Client: My target is the reverse transcriptase RNase H-like domain-containing protein from Austropuccinia psidii MF-1: MPDWNIPFKLYIDACGDGLGAALHQVQIIDDKPTEGPVCYISRQIKPTEARYGASQMECLCLVWALEKLHYYLDGSVFEVITDCTAVKSLLNMKNPNRHMLRWQIAIQ

My starting nanobody is: EVQLLESGGGEVQPGGSLRLSCAASGFTGISLSMSWYRQAPGKQREWVSTITIIGGTYYAESVKGRFTISRDNAKNTLYLQMSSLRAEDTAVYYCAKRVLVPGSSPGRYLAYTYWGQGTLVTVKP

Predicted complex (target, then binder):
């Protein structure tokens, strides 16, 4: 049961044949911070996606998770947790949305 | 330096049409989505429509079939085409943009929402 006043944590992970995301929150239960799940989602990658590299797959996973979990995440502040350096690399670029736009077209 | 500027509001007769625009500038990070919200006098702000970075569009039930969200990435501009307007559509319309920015440690990122100042739409009875 989510607390809409507490920020969400979104964990994303992509592997060779699937995308996964876990939505969590840290709530105070009995005066202790307790992290708990809100939901989990997964899907298999499509044949057209199988040619993506690991970095592209992690970015695909992020975009997919945001779309699937929009009910929880629209209008909310949340943290994204990922091991993949693709998100870090995009944030260091001068025009990160131009790179995202290219593979956004490929995903559609 | 971050700026969202709404325009296109005004007075219109029932059944009429308006197009709202929201020009975005000064943003860094990854753009995740842009949205329209509205707030009628004496009511809470409500969600109207969202367009995501992958082009998915979503609408509140009260506006489906009448409103169309779109964007022009070259101009960094969000649009809301409103048609078949009704008195209950009277509100201040706000543009919102969600971005992903670096968090406090590696592998952690913060999704943050920026808001415009709003543009008034009045549908006369």
């Amino acid at each position: 049961m989510p607390d809409w006043n507490i920020p969400f944590k979104l964990y994303i992970d992509a592997c060779g044949d699937g995308l996964g995301a876990a939505l969590h929150q840290v709530q105070i239960i009995d005066d202790k911070p307790t992290e708990g799940p809100v939901c989990y989602i997964s899907r298999q990658i499509k044949p057209t996606e199988a040619r993506y590299g690991a970095s592209q797959m992690e970015c695909l996973c992020l975009v997919w998770a945001l779309e699937k979990l929009h009910y929880y995440l629209d209008g909310s502040v949340f943290e994204v947790i990922t091991d993949c350096t693709a998100v870090k690399s995009l944030l260091n670029m001068k025009n990160p949305n131009r790179h995202m736009l290219r593979w956004q077209i490929a995903i559609q | 330096e971050v700026q969202l500027l709404e325009s296109g509001g005004g007075e219109v007769q029932p059944g009429g049409s308006l197009r709202l625009s929201c020009a975005a500038s000064g943003f860094t990070g990854i753009s995740l989505s842009m949205s329209w919200y509205r707030q009628a006098p004496g009511k809470q702000r409500e969600w109207v429509s969202t367009i995501t970075i992958i082009g998915g569009t979503y609408y509140a039930e009260s506006v489906k079939g009448r409103f169309t969200i779109s964007r022009d990435n070259a101009k960094n501009t969000l649009y809301l085409q409103m048609s078949s307007l009704r008195a209950e559509d009277t509100a201040v319309y706000y543009c919102a943009k969600r971005v992903l920015v670096p968090g406090s440690s590696p592998g952690r990122y913060l999704a943050y929402t920026y808001w415009g100042q709003g543009t008034l739409v009045t549908v006369k009875p």

How does it sit?

Consultant: Every structure and outcome here is computed rather than measured. Numbering runs sequentially along each chain. The binder's CDR3 lies along a target strand, making backbone hydrogen bonds with F78, V80 and T82. CDR1 meets hydrophobic helix residues, including target L66, L91 and M100, while CDR2 covers target V63, E67 and H70.

Client: In the binder, I30 contacts target V87, L90, L91 and M100, and I54 contacts target V63 and E67. Can the I30L+I54L variant out-bind the starting design?

Consultant: Yes, it is predicted to, and becomes the running best. L30 trades target V87 and L90 for P96 and N97. L54 keeps target V63 and reaches Q104, adding a backbone hydrogen bond. Leucine's more distant branch point may fit these helices better, though either mutation could be responsible.

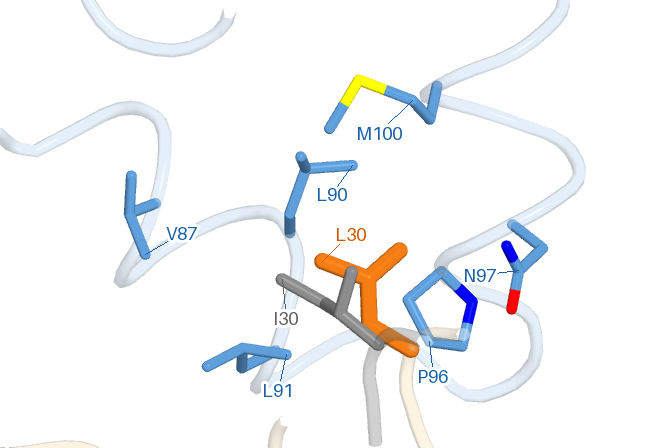
I30L, with the old side chain gray, the new one orange, and target residues including L91, P96 and M100 blue. These views use one predicted model apiece and draw its polar contacts as dashes; the text counts only contacts that most of the models share.

Client: In CDR3, R98 touches target F78 and hydrogen-bonds to the target L73 backbone. Y109 lies against target T82, V87, K88 and L91, hydrogen-bonding to K88's backbone. Is this binder improved by R98G+Y109F?

Consultant: It appears so in the predictions, and both mutations carry forward. G98 has no lasting contact, while F109 keeps the packing without the K88 bond. This largely nonpolar patch may prefer a ring without a hydroxyl, or removing arginine may relieve crowding.

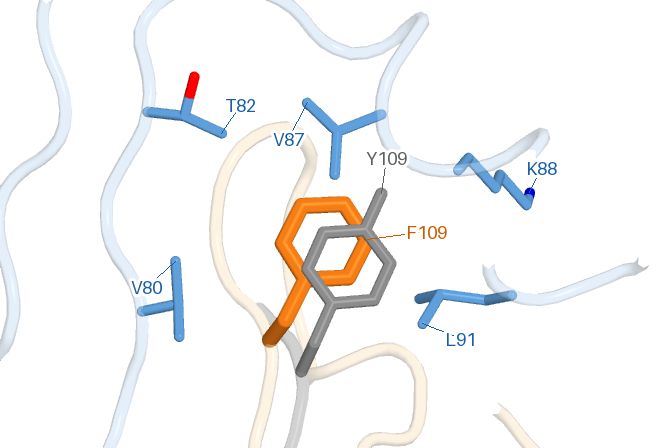
Y109F beside target V80, T82, V87, K88 and L91.

Client: L54 touches target V63, E67, Q104 and I107, and CDR3's R108 forms a salt bridge with target E79. What's L54T+R108D likely to do to binding?

Consultant: Likely diminish it greatly; no reliable pose emerges. Aspartate may repel target E79, and threonine offers less hydrophobic surface.

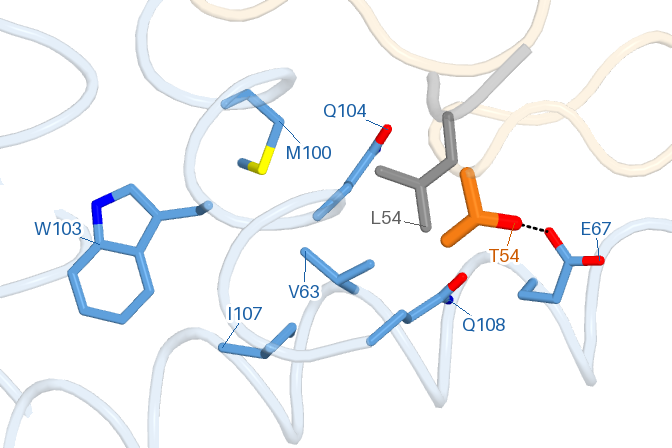
L54T among target V63, E67, Q104 and I107.

Client: CDR1's G29 grazes target L91, and CDR3's L100 rests on target V80 and L91. Does G29Y+L100I gain or lose affinity compared with the running best?

Consultant: It loses predicted affinity. Y29 only brushes target P96 and N97, and I100 only brushes target L66. Binder P102 and F109 also lose some packing, suggesting CDR3 sits less snugly.

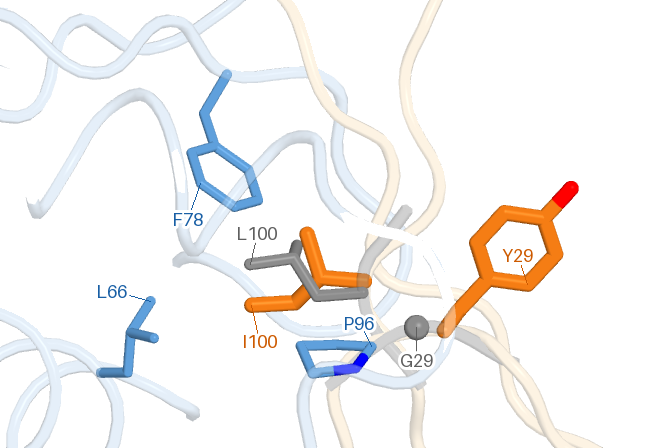
L100I and G29Y near target L66, F78 and P96, with the old binder overlaid on the new pose.

Client: CDR1's S33 hydrogen-bonds to target D74, and CDR2's I53 touches target M100. Does S33A+I53L weaken or strengthen binding?

Consultant: It weakens predicted binding sharply, leaving no credible pose. Alanine cannot make serine's side-chain hydrogen bond, which may matter, but I53L could also contribute.

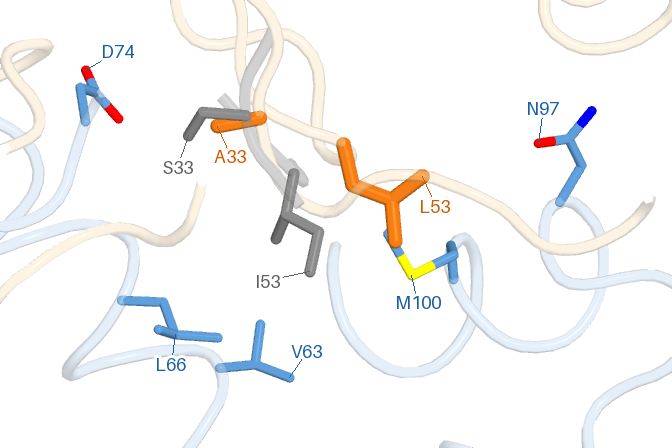
I53L and S33A overlaid on the earlier pose, near target V63, D74 and M100.

Client: G29 skims target L91, while CDR2's G55 has no consistent contact. Is G29I+G55N a poorer binder than the running best?

Consultant: Yes, it is predicted to be far poorer, with no dependable placement. The contacts don't explain this; perhaps one loop needs glycine's backbone freedom.

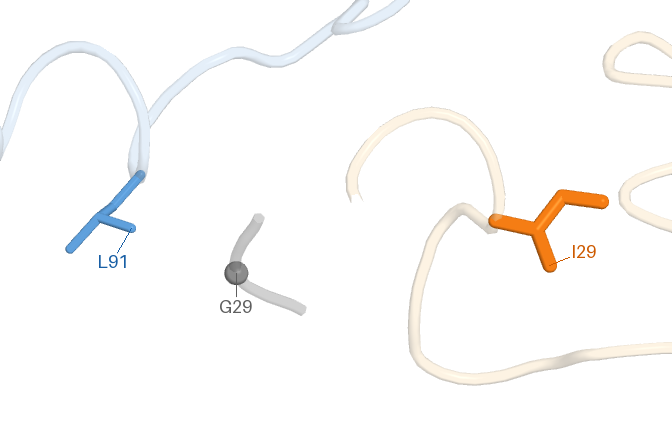
G29I overlaid on the earlier pose, beside target L91.

Client: L100 contacts target V80 and L91, and F109 covers target T82, V87, K88 and L91. Can L100V+F109I out-bind the running best?

Consultant: No, it falls far short in the predictions and finds no convincing pose. Smaller side chains that branch near the backbone probably underfill the space between the target's strand and helix.

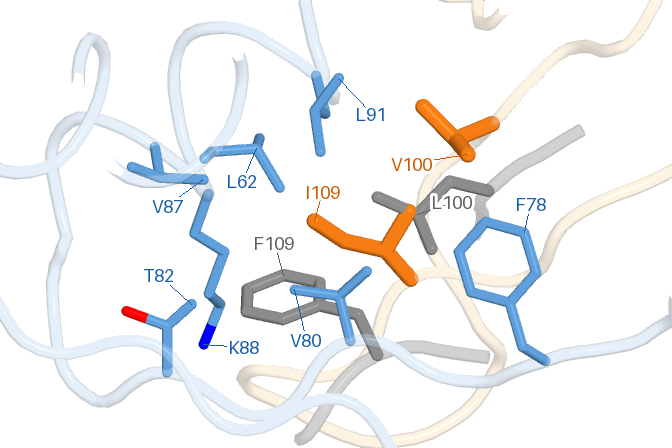
F109I and L100V among target V80, V87 and L91.

Client: CDR2's T52 hydrogen-bonds to target E67 and touches target H70. L54 spans target V63, E67, Q104 and I107. Is the binder improved by T52I+L54G?

Consultant: It appears not; modelled binding worsens greatly and the pose shifts. I52 touches target E67 without a hydrogen bond, binder Y58 loses its own bond there, and G54 just grazes target V63. Both polar anchoring and hydrophobic cover seem to suffer.

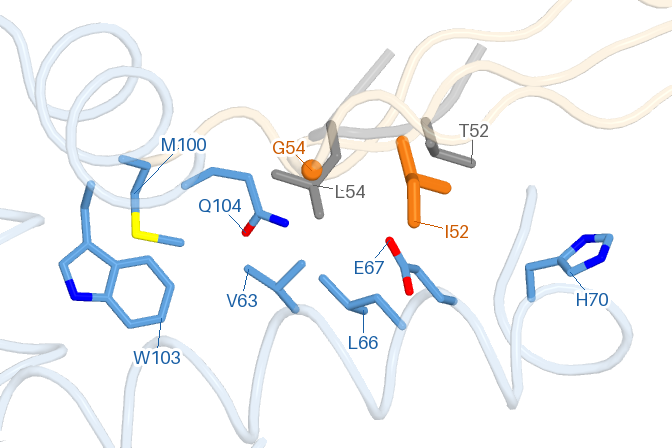
L54G and T52I near target V63, E67 and H70.

Client: CDR1's L32 rests on target F78, and CDR3's L110 on target E79. What's L32I+L110P likely to do to binding?

Consultant: Likely enhance it, making this the running best. I32 touches both target L66 and F78, and binder S31 gains a backbone hydrogen bond to target N97. P110 only skims target F78 and E79. Isoleucine may fit better, or proline may stiffen CDR3 in a useful shape.

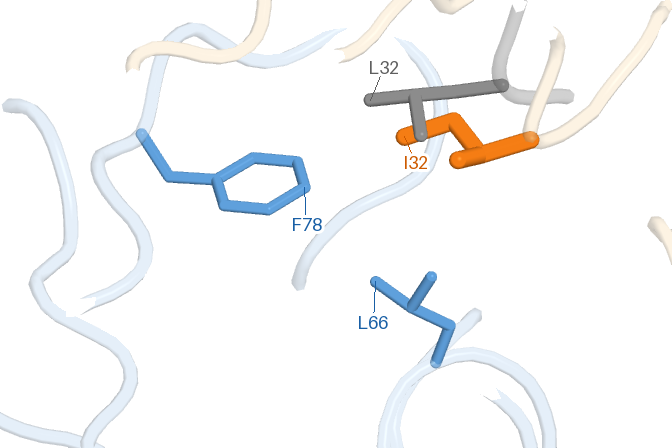
L32I beside target L66 and F78.

Client: CDR2's Y58 hydrogen-bonds to target E67 and leans on target H70, while CDR3's Y112 brushes target S76. Does Y58S+Y112Q gain or lose affinity?

Consultant: It loses computed affinity. Neither new residue holds a contact, and binder Y37 and T50 lose their hydrogen bonds to target D74. Serine is probably too short to replace Y58.

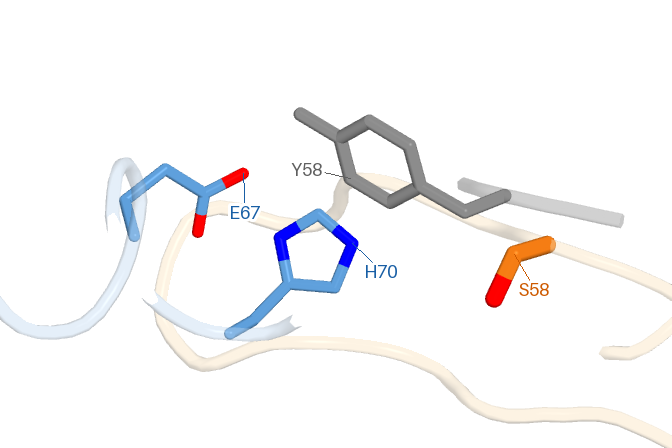
Y58S beside target E67 and H70.

Client: L54 now sits against target V63, E67 and I107, and P110 skims target F78 and E79. Does L54N+P110Q weaken or strengthen binding?

Consultant: It weakens modelled binding. Q110 hydrogen-bonds to the target F78 backbone, but N54 hardly reaches target V63 and E67. The new bond apparently cannot offset lost packing or rigidity.

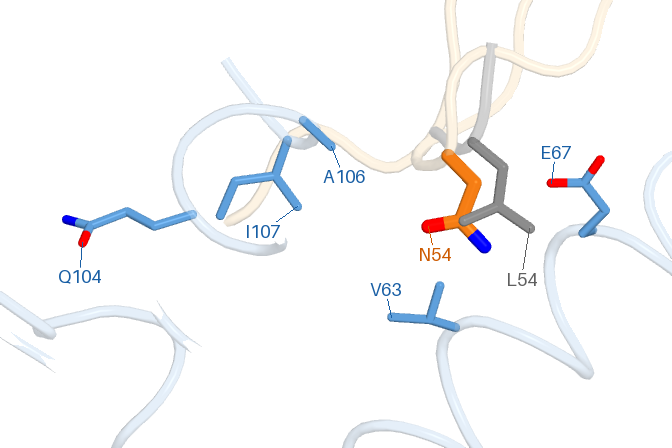
L54N near target V63, E67 and I107.

Client: G29 brushes target P96 and N97, and L30 nestles against those and target L91. Is G29F+L30Q a poorer binder than the running best?

Consultant: Yes, far poorer by prediction, with no trustworthy pose. Polar glutamine may suit this patch badly, and position 29 may not accommodate a ring.

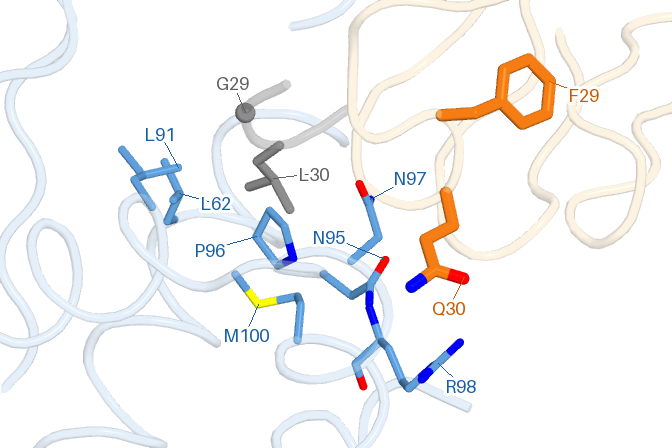
L30Q and G29F overlaid on the earlier pose, near target L91, P96 and N97.

Client: R108 pairs with target E79 and touches I81, though near the target's like-charged K9. F109 covers target V80, T82, V87, K88 and L91. Can R108S+F109Y out-bind the running best?

Consultant: No, it is predicted to fall short. S108 hydrogen-bonds to target E79 but loses the salt bridge and I81 contact. Y109 keeps its backbone bond but stops packing against target V80 and K88. Either loss could account for the drop.

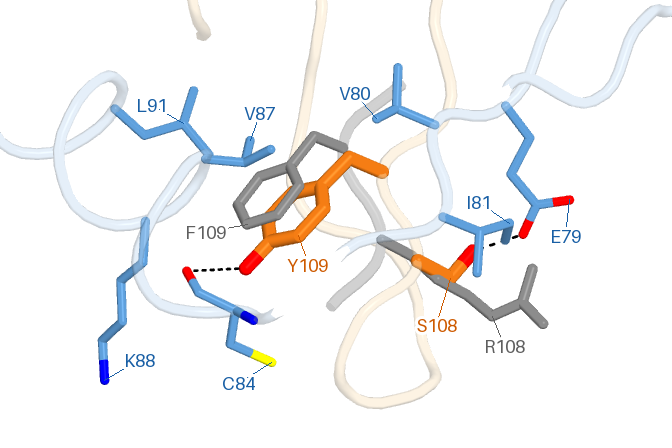
F109Y and R108S among target E79, V80, I81 and K88.

Client: T52 contacts target E67 and H70, and L54 contacts target V63, E67 and I107. Is the binder improved by T52S+L54Y?

Consultant: It appears not; predicted binding is much worse. S52 keeps the hydrogen bond to target E67 but loses the packing, and Y54 retains only target V63. Threonine's methyl group and leucine's shape may both matter.

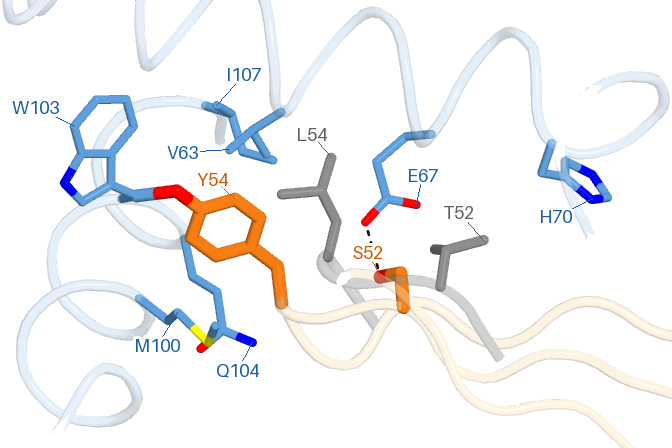
L54Y and T52S near target V63, E67, H70 and I107.

Client: L30 touches target L91, P96 and N97, while P110 grazes target F78 and E79. What's the double reversion L30I+P110L likely to do to binding?

Consultant: Likely diminish it. I30 exchanges target P96 and N97 for I107, and L110 regains target E79. Binder L100 loses target L62 and L91, so the cost may partly lie in disturbed neighbouring packing.

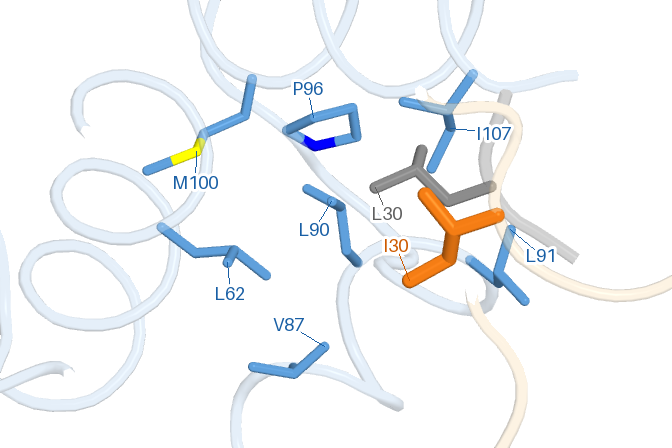
L30I among target L91, P96 and I107.

Client: S31 makes a backbone hydrogen bond to target N97, and L100 contacts target L62, V80 and L91. Does S31M+L100V gain or lose affinity?

Consultant: It is expected to lose a great deal, and no reliable pose appears. Valine may be too short to bridge those hydrophobic residues, although methionine's effect cannot be separated out.

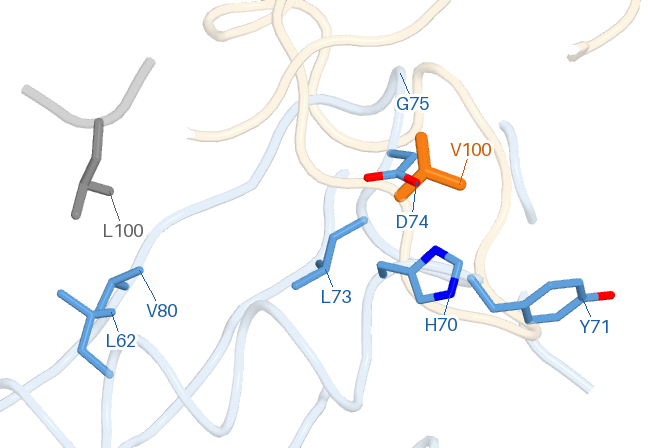
L100V overlaid on the earlier pose, with target L62, D74 and V80.

Client: L30 lies on target L91, P96 and N97, and L54 on target V63, E67 and I107. Does L30I+L54D weaken or strengthen binding?

Consultant: It weakens computed binding severely, and the binder moves. I30 contacts target L90 instead, while D54 keeps target V63 and forms a salt bridge with target R102. That pairing seems a poor substitute for leucine's packing, and target E67 may repel aspartate.

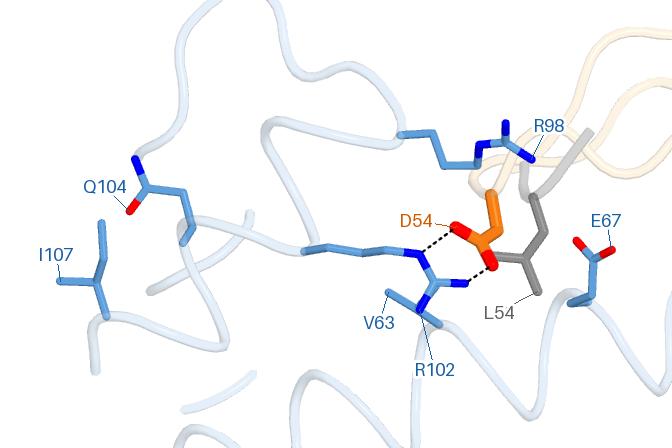
L54D near target V63, E67 and R102.

Client: G29 lightly touches target P96 and N97, and CDR3's P102 rests on target L91. Is G29W+P102Y a poorer binder than the running best?

Consultant: Yes, much poorer as modelled, without a credible pose. Large rings replacing glycine and proline could distort either loop.

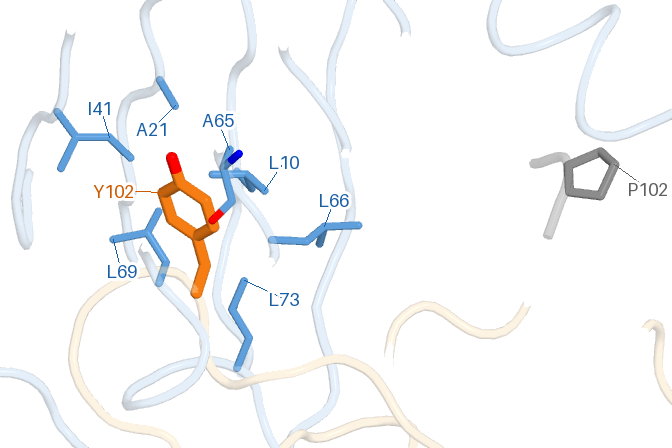
P102Y overlaid on the earlier pose, with target L66, L69 and L73.

Client: I32 contacts target L66 and F78, and F109 covers target V80, T82, V87, K88 and L91. Can I32M+F109N out-bind the running best?

Consultant: No, it is predicted to fall far short, with no settled placement. Small, polar asparagine probably cannot replace the ring's hydrophobic packing, and methionine may add to the cost.

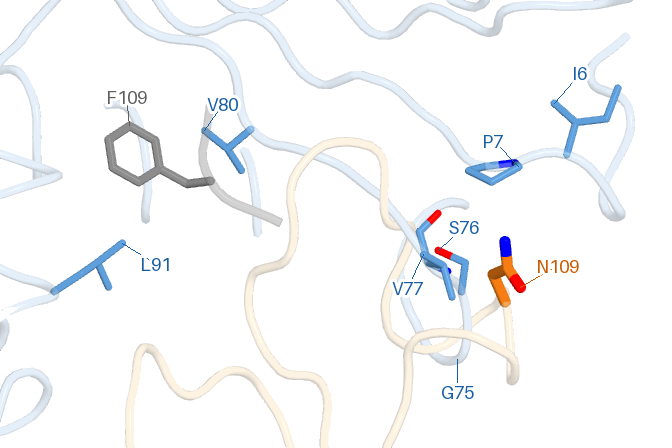
F109N overlaid on the earlier pose, with target V77, V80 and L91.

Client: Which design comes out best overall?

Consultant: The one carrying I30L+L32I+I54L+R98G+Y109F+L110P: EVQLLESGGGEVQPGGSLRLSCAASGFTGLSISMSWYRQAPGKQREWVSTITILGGTYYAESVKGRFTISRDNAKNTLYLQMSSLRAEDTAVYYCAKGVLVPGSSPGRFPAYTYWGQGTLVTVKP

Its predicted binding is far better than the starting design's, with moderate confidence in the modelled interface.

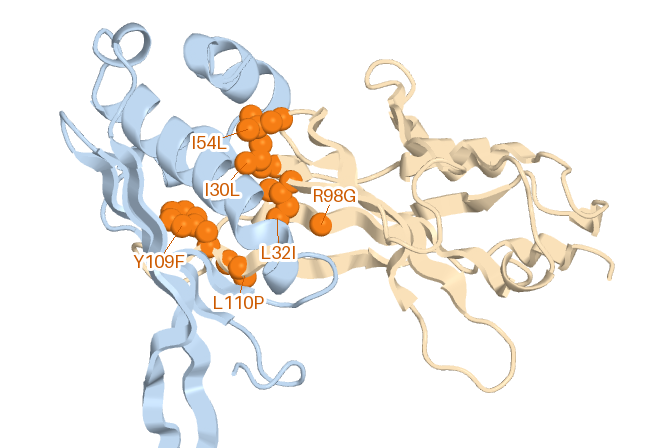
The final complex, with the target pale blue, the binder pale orange and side chains that differ from the start as orange spheres.

Client: What does this target want from a binder?

Consultant: The mutations come in pairs, so individual preferences are inferences. The predictions favor a CDR3 whose backbone pairs with target F78, V80 and T82. They favor leucine at binder position 100 and phenylalanine at 109 against target V80 and L91, arginine at 108 opposite target E79, and prolines at 102 and 110. Binder position 98 can do without a side chain.

Against the helices, they favor leucine at binder positions 30 and 54 and isoleucine at 32. Hydroxyl groups supply the polar anchors, with binder T52 and Y58 bonding to target E67, and binder Y37 and T50 to target D74.

They argue against replacing binder G29 with bulky residues, shortening Y58 or L100, removing the ring at 109 or the positive charge at 108, and putting tiny, polar or charged residues at 54. In these predictions, a new hydrogen bond or salt bridge does not make up for lost hydrophobic fit.